The target is a bacterial DUF3788 domain-containing protein.

Target sequence (residues cited without a prefix): MAEIMALSYFDDEGKKPSDNDLAEALGKTKPFWDEIIKHIAGHNEPITEEWHFGGKNWGWTMRVVRKKRRILYLTPCDGCYTTGIILGGRAMEVVRQTDFPPEIVEIINSSKKYAEGTAIRLEIRTKENLEATKKLADIKIAN

Starting antibody Fv (heavy chain H: and light chain L:, each numbered sequentially): VH: QVQLQQSGPELVRPGVSVKISCKGSGYSGTRFFFHWVKQSHAESLEWIGVISGYDRKTNYNQKFKDKATMTVDISSSTAYLELARLTSEDSAIYYCARGHFQTNVMKYWGQGTLVTVSS VL: DIVMTQTPKFLLVSAGDKVTITCKASQSIVNRLTWYQQKPGQSPKLLIYYSKYQHAGVPDRFTGSGYGTDFTFTISTVQAEDLAVYFCQQTNSYPFTFGGGTKVEIK

Predicted complex (target, then binder):
Amino acid sequence: MAEIMALSYFDDEGKKPSDNDLAEALGKTKPFWDEIIKHIAGHNEPITEEWHFGGKNWGWTMRVVRKKRRILYLTPCDGCYTTGIILGGRAMEVVRQTDFPPEIVEIINSSKKYAEGTAIRLEIRTKENLEATKKLADIKIAN
Amino acid sequence: QVQLQQSGPELVRPGVSVKISCKGSGYSGTRFFFHWVKQSHAESLEWIGVISGYDRKTNYNQKFKDKATMTVDISSSTAYLELARLTSEDSAIYYCARGHFQTNVMKYWGQGTLVTVSS
Amino acid sequence: DIVMTQTPKFLLVSAGDKVTITCKASQSIVNRLTWYQQKPGQSPKLLIYYSKYQHAGVPDRFTGSGYGTDFTFTISTVQAEDLAVYFCQQTNSYPFTFGGGTKVEIK
């Protein structure tokens, strides 16, 4: 059920994914991957794309880093990608006051809480999923 | 630009075995499944089974368990389907298809291999 | 084995018509339902996966819906090149069974 977040399409430690590799895996959702990175890089602050190999069970994931702060964790999957975001208590207060589609609200409400914050994971398959991710990223950056 | 190229048509007598190959190219990643599908006529697709291109594990449709043997050569990205003790009921087009283990959705299909079993 | 009952078996339509095909699973497959198109003399091609998501390059006129046991595939405005046999397949449980197919012909 909740284990989908971790398994990357790319499971070869010796081969970090190229842009062509990402396009093949993500299919129609590749533009959404590009768009979320561009969105976070907006407002004239460059981001760093940190690729990380988490072992053969997790594979390659990409961290979007802004001002030395990890904003999103992107995991390429078959026909989609997943995004992970950890939000502290102040950011979560803003989330509860923000409009999201009902299915996204349910995912947020069922997200597990840790000492470092609430870990929200979304599968990005549609434009609606992307727009929700943009909102969450903006809230994290602001708080 | 993923491609699956299957071996050519087979015309065989009843009782013999055939081995069909399916060579993949143009892929990324290592955790792919090779599926095999039998098409007896235009409106009949039957799933034979799947073999992992990663660890060679298989799952067979029970209907084909005594008929079909799937193998894979990981280094050459080639999957094989061996059909044993052929009868006229085995005459069909046999497809290979590749999907990622995450979805088991068969995104890429070979061109098919026609097997004709005649007396 | 999960039985996939696909209806209708045959449709004769005019260009511009709406085509609707249904698949019914003998038990819940949640959203693990895939639609394929097979044109004459060709291999099957993936159109829709997980009930409703279009594969890359698939025209917008091809859509899918459903959850659990009842699934629908729609071509909103059929075109001459859509002449094919369409198949559903479940990938929830082994063996990954197909529906019986729907032949779509254009007048």

All structures and binding effects here are computed predictions, presumably reasonable but not measured.

## Design 1

What consequence do H:p.Phe32Leu, H:p.Gln102Leu, L:p.Tyr53Trp and L:p.Gln54Glu have for binding?

Prediction: Binding becomes much weaker, and the antibody cannot be placed reliably. Leucine lacks the amide of H:Gln102, a CDR-H3 residue that hydrogen-bonds to the Leu7 and Asp78 backbones. The light-chain mutations also alter residues touching Arg125, Thr126 and Lys28, so no single cause stands out.

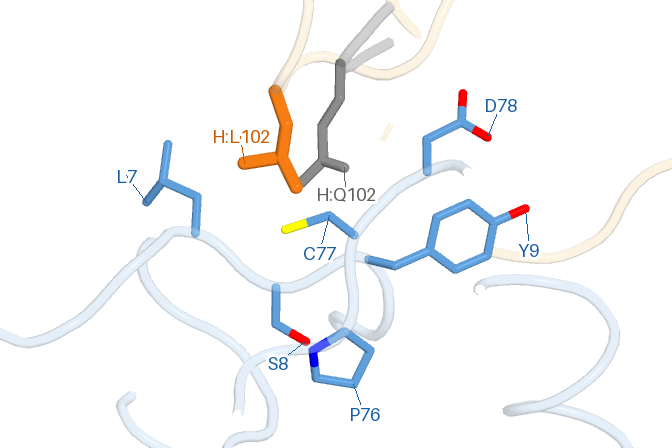
H:p.Gln102Leu near Leu7, Cys77 and Asp78, with the old side chain gray, the new orange and target residues blue. Throughout, dashed lines are the polar contacts of just the one model drawn; a bond that most other predictions lack is treated as absent in the text.

## Design 2

Would L:p.Tyr53Ile alone make the binder better?

Prediction: Probably not; it looks far worse. This CDR-L2 tyrosine rests against Arg125 and Thr126, and with isoleucine no dependable complex emerges. A flat ring plausibly suits the arginine better than a short, branched side chain.

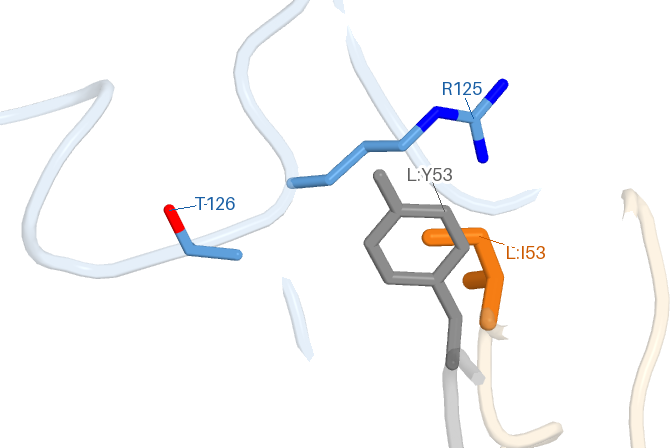
L:p.Tyr53Ile beside Arg125 and Thr126.

## Design 3

Do H:p.Gly29Thr and L:p.Val30Asn weaken or strengthen the binder's grip?

Prediction: Neither; it is essentially unchanged. In CDR-H1, glycine only grazes Tyr9 and Asp11, whereas threonine hydrogen-bonds to Asp11 and the Tyr9 backbone. Losing the H:Val2 contact with Glu24 may offset this. L:30 stays off the target, and the starting design remains the running best.

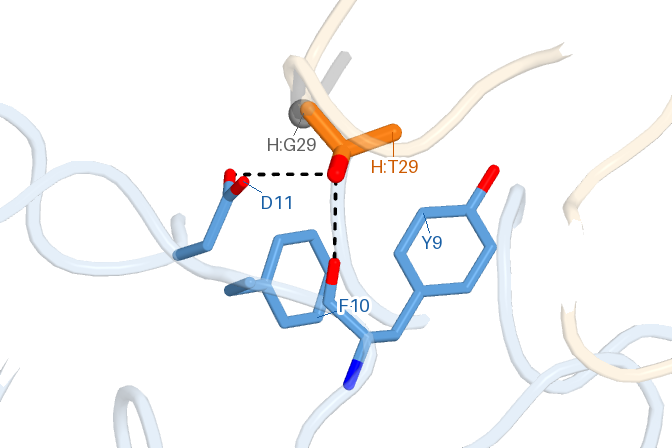
H:p.Gly29Thr beside Tyr9, Phe10 and Asp11.

## Design 4

Do H:p.Ser28Phe, H:p.Gly29Ala and H:p.His100Phe hurt or help binding?

Prediction: They hurt badly, leaving no trustworthy binding arrangement. H:Ser28 hydrogen-bonds to Glu24, and H:His100 to the Tyr9 backbone. Phenylalanine side chains can form neither bond, which may explain the drop.

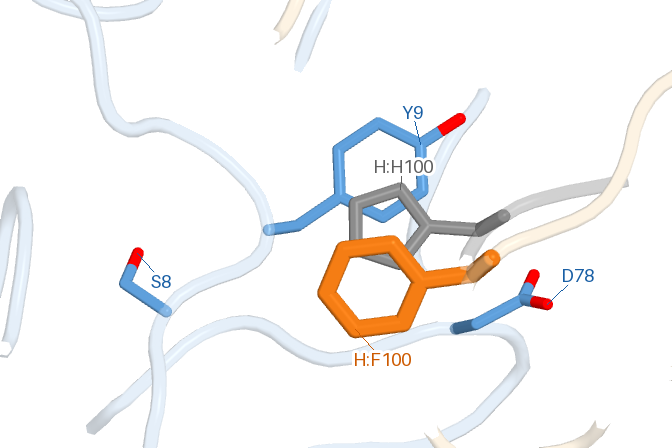
H:p.His100Phe among Ser8, Tyr9 and Asp78.

## Design 5

After H:p.Phe33Thr, H:p.Tyr54Lys and H:p.Arg56Gly, does the antibody bind more or less avidly?

Prediction: More avidly, it seems, making this the running best. None of the new residues holds the target, and the faint contact of CDR-H2's H:Tyr54 with Lys56 disappears. The benefit may be indirect: H:Arg31 gains hydrogen bonds to the Ser8 and Asn57 backbones, and H:Ser28 settles against Asp12.

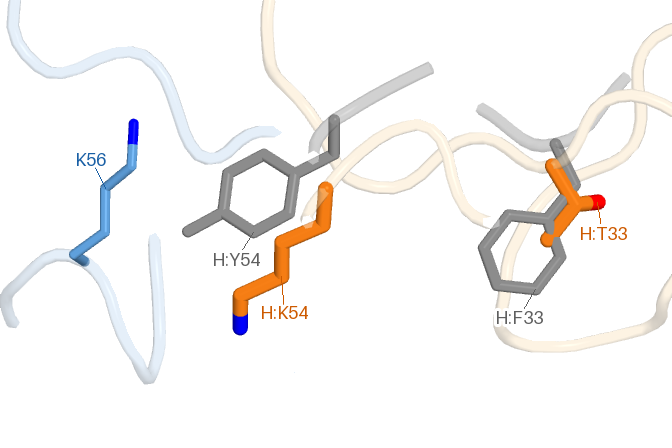
H:p.Tyr54Lys and H:p.Phe33Thr, with the target's Lys56.

## Design 6

What does H:p.Gly53Leu do to binding?

Prediction: Binding becomes stronger, and the mutation is kept. Neither residue at this CDR-H2 position steadily touches the target. Elsewhere, H:Phe101 gains packing against Leu7 while H:Gln102 loses packing against Asp78, an exchange that does not clearly explain the improvement.

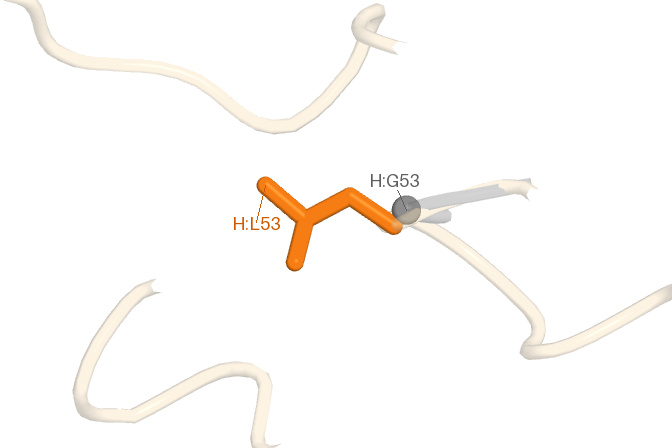
H:p.Gly53Leu, with no target residue near enough to draw.

## Design 7

Would H:p.Ser28Ile with H:p.Gly29Thr improve the binder?

Prediction: Probably, yes; both join the running best. Isoleucine gives up the serine's hydrogen bond to Asp12, but threonine bonds to Asp11 and the Tyr9 backbone. Nearby H:Tyr27 gains contacts with Phe10 and Asp12, although H:Arg98 and H:Lys107 lose salt bridges to Glu24. The same threonine brings no net gain in design 3, so its value may depend on its surroundings.

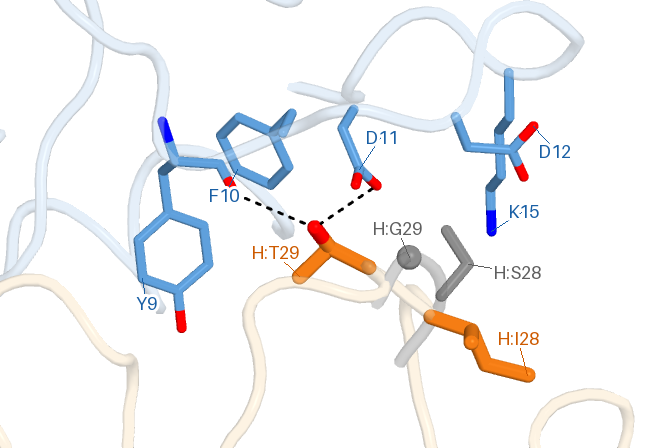
H:p.Gly29Thr and H:p.Ser28Ile along Tyr9, Phe10, Asp11 and Asp12.

## Design 8

Do H:p.Tyr27Phe, H:p.Lys107Tyr and L:p.Tyr50Phe loosen or tighten the grip?

Prediction: They loosen it greatly. H:Tyr27 nestles among Phe10, Asp12, Lys15, Pro17 and Asp21, hydrogen-bonding to the Asp12 and Lys15 backbones. Phenylalanine keeps none of this, suggesting that the hydroxyl anchors the ring. Tyrosine at H:107 also trades the Asp78 salt bridge for a hydrogen bond and packing, while L:Phe50 still meets Arg125.

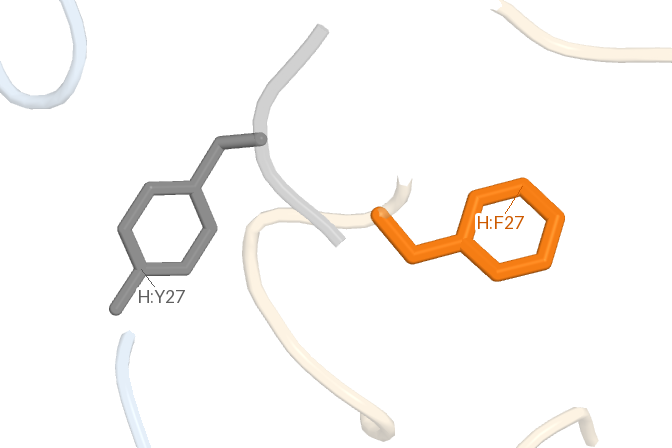
H:p.Tyr27Phe, with the old binder overlaid on the new pose and no target residue within drawing range.

## Design 9

Is binding hurt or helped by H:p.Tyr27Phe, L:p.Tyr49Asp and L:p.Tyr53Asn?

Prediction: It is severely hurt. Phenylalanine again loses the contacts of H:Tyr27. In the framework, L:Asp49 lacks the tyrosine's hydrogen bond to the Gly79 backbone, presumably being too short. L:Asn53 only brushes Arg125, and L:Tyr50 loses that contact too, so both chains may contribute.

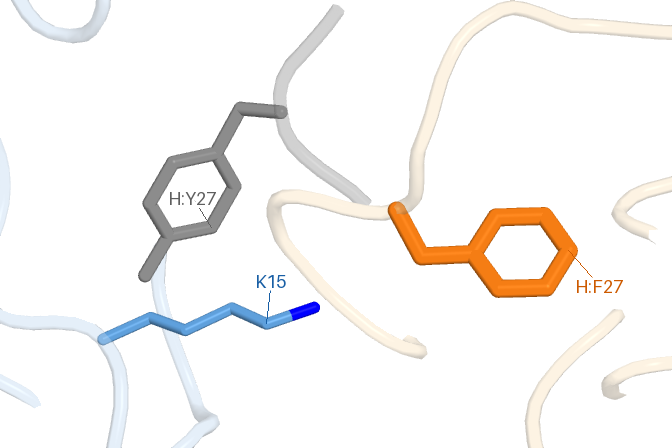
H:p.Tyr27Phe near Lys15, with the old binder overlaid on the new pose.

## Design 10

After H:p.His100Ser, H:p.Tyr108Phe and L:p.Tyr50Arg, is the target bound more or less avidly?

Prediction: Less avidly, it seems. Serine bonds to Asp78 but drops the histidine's bond to the Tyr9 backbone. H:Phe108 touches Glu24 without the former hydrogen bond. L:Arg50 replaces a ring lying against Arg125 with a like charge, which probably repels it.

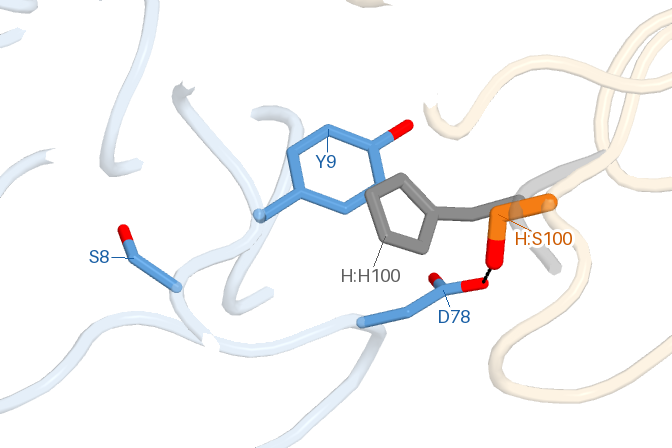
H:p.His100Ser among Ser8, Tyr9 and Asp78.

## Design 11

What consequence do H:p.Lys107Gly and L:p.Ala56Val have for binding?

Prediction: Binding becomes weaker. H:Lys107 in CDR-H3 links two parts of the target, forming a salt bridge with Asp78 and hydrogen bonds to the Glu24 and Ala25 backbones. Glycine does neither. Valine retains alanine's contact with Gly27, so losing lysine is the likelier cause, though it is not tested alone.

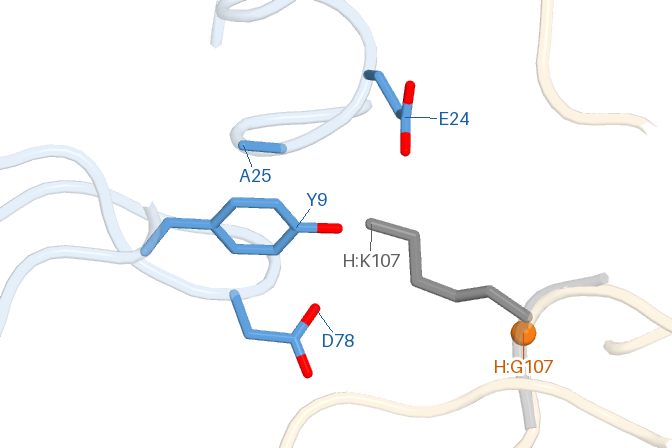
H:p.Lys107Gly with Glu24, Ala25 and Asp78.

## Design 12

Would H:p.Tyr108Arg, L:p.Val30Asn, L:p.Asn31Asp and L:p.Phe96Tyr make a better binder?

Prediction: Probably, yes; all four enter the running best. At the end of CDR-H3, arginine turns the tyrosine's hydrogen bond with Glu24 into a salt bridge, suiting this acidic helix. That is the most visible explanation, but the light-chain mutations, with no steady target contact before or after, could act indirectly.

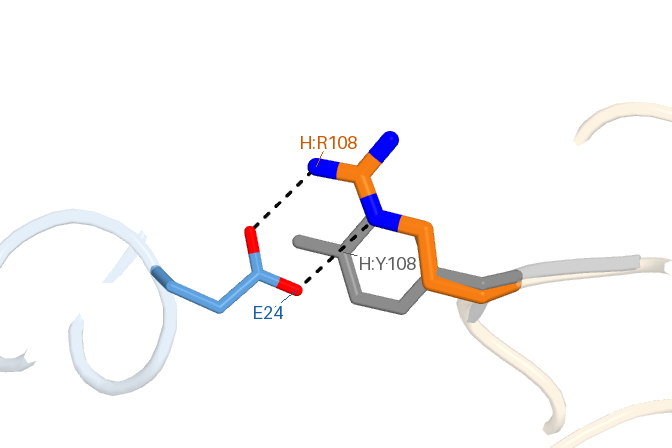
H:p.Tyr108Arg beside Glu24.

## Design 13

Do H:p.Phe32Ile, L:p.Tyr53Glu and L:p.Gln54Pro weaken or strengthen the hold on the target?

Prediction: They weaken it sharply, and no convincing complex forms. They remove rings lying against Tyr9 and Arg125, along with the glutamine that hydrogen-bonds to Lys28. Proline may also distort CDR-L2, and any attraction between glutamate and Arg125 appears insufficient to compensate.

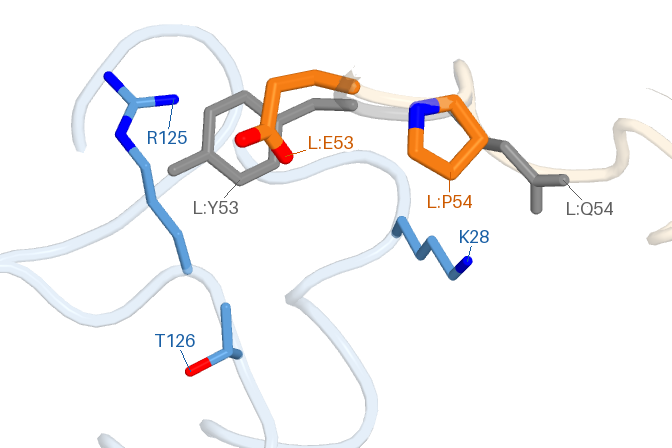
L:p.Gln54Pro and L:p.Tyr53Glu with Lys28, Arg125 and Thr126.

## Design 14

Do H:p.Tyr27Ala, H:p.Phe32Leu, H:p.Thr103Met and L:p.Tyr50Met hurt or help?

Prediction: They hurt. Alanine reduces the network around H:Tyr27 to a glancing contact with Lys15, and leucine hardly reaches Tyr9, where H:Phe32 packs. The methionines maintain contact with Asp78 and Arg125 respectively, so the lost CDR-H1 rings probably matter more.

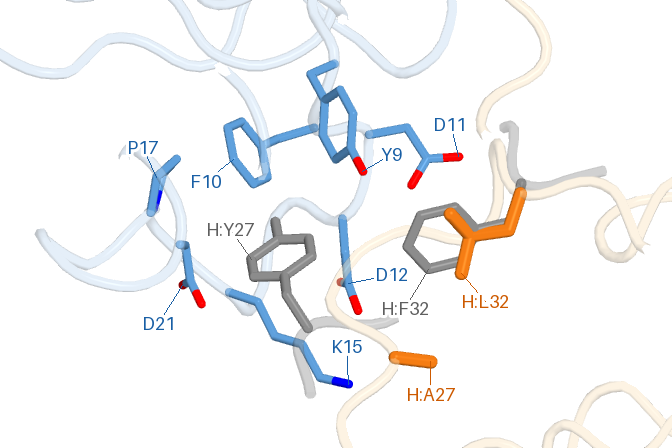
H:p.Tyr27Ala and H:p.Phe32Leu with Tyr9, Phe10, Lys15 and Pro17.

## What the predictions favor

Design 12 is the overall best, predicted to bind far better than the start, with a confidently modelled interface. It combines its own mutations with those of designs 5, 6 and 7.

Final sequence: VH: QVQLQQSGPELVRPGVSVKISCKGSGYITTRFTFHWVKQSHAESLEWIGVISLKDGKTNYNQKFKDKATMTVDISSSTAYLELARLTSEDSAIYYCARGHFQTNVMKRWGQGTLVTVSS VL: DIVMTQTPKFLLVSAGDKVTITCKASQSINDRLTWYQQKPGQSPKLLIYYSKYQHAGVPDRFTGSGYGTDFTFTISTVQAEDLAVYFCQQTNSYPYTFGGGTKVEIK

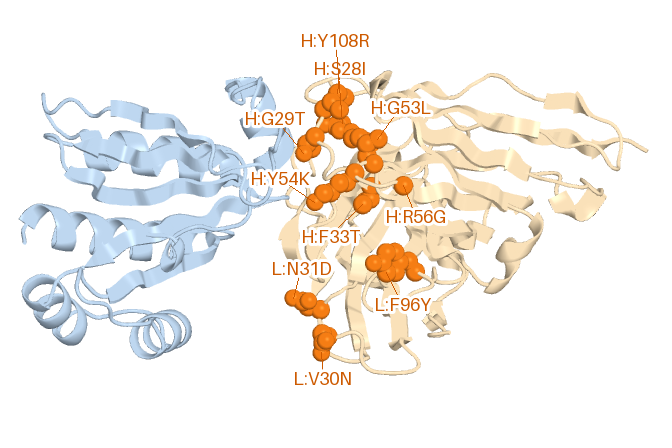
The final complex, with the target pale blue, the binder pale orange and side chains that differ from the start as orange spheres.

The predictions favor a CDR-H1 that follows the target's N-terminal loop: tyrosine at H:27 for packing and backbone hydrogen bonds, threonines at H:29 and H:30 and arginine at H:31 around Asp11, and an aromatic ring at H:32 against Tyr9. In CDR-H3 they favor H:Phe101 against Leu7, the polar H:His100 and H:Gln102 for target backbone, and positive charges at H:107 and H:108 facing Asp78 and Glu24. On the light chain they favor L:Tyr49 by Gly79, rings at L:50 and especially L:53 against Arg125, and L:Gln54 by Lys28. Residues outside the contact surface, such as H:Leu53, can also help.

Replacing H:Tyr27 or L:Tyr53, stripping hydrogen-bonding groups or positive charge from CDR-H3, and placing a positive charge beside Arg125 all accompany weaker predicted binding. Among these, only L:p.Tyr53Ile is tested alone; the other warnings are inferred from combined mutations.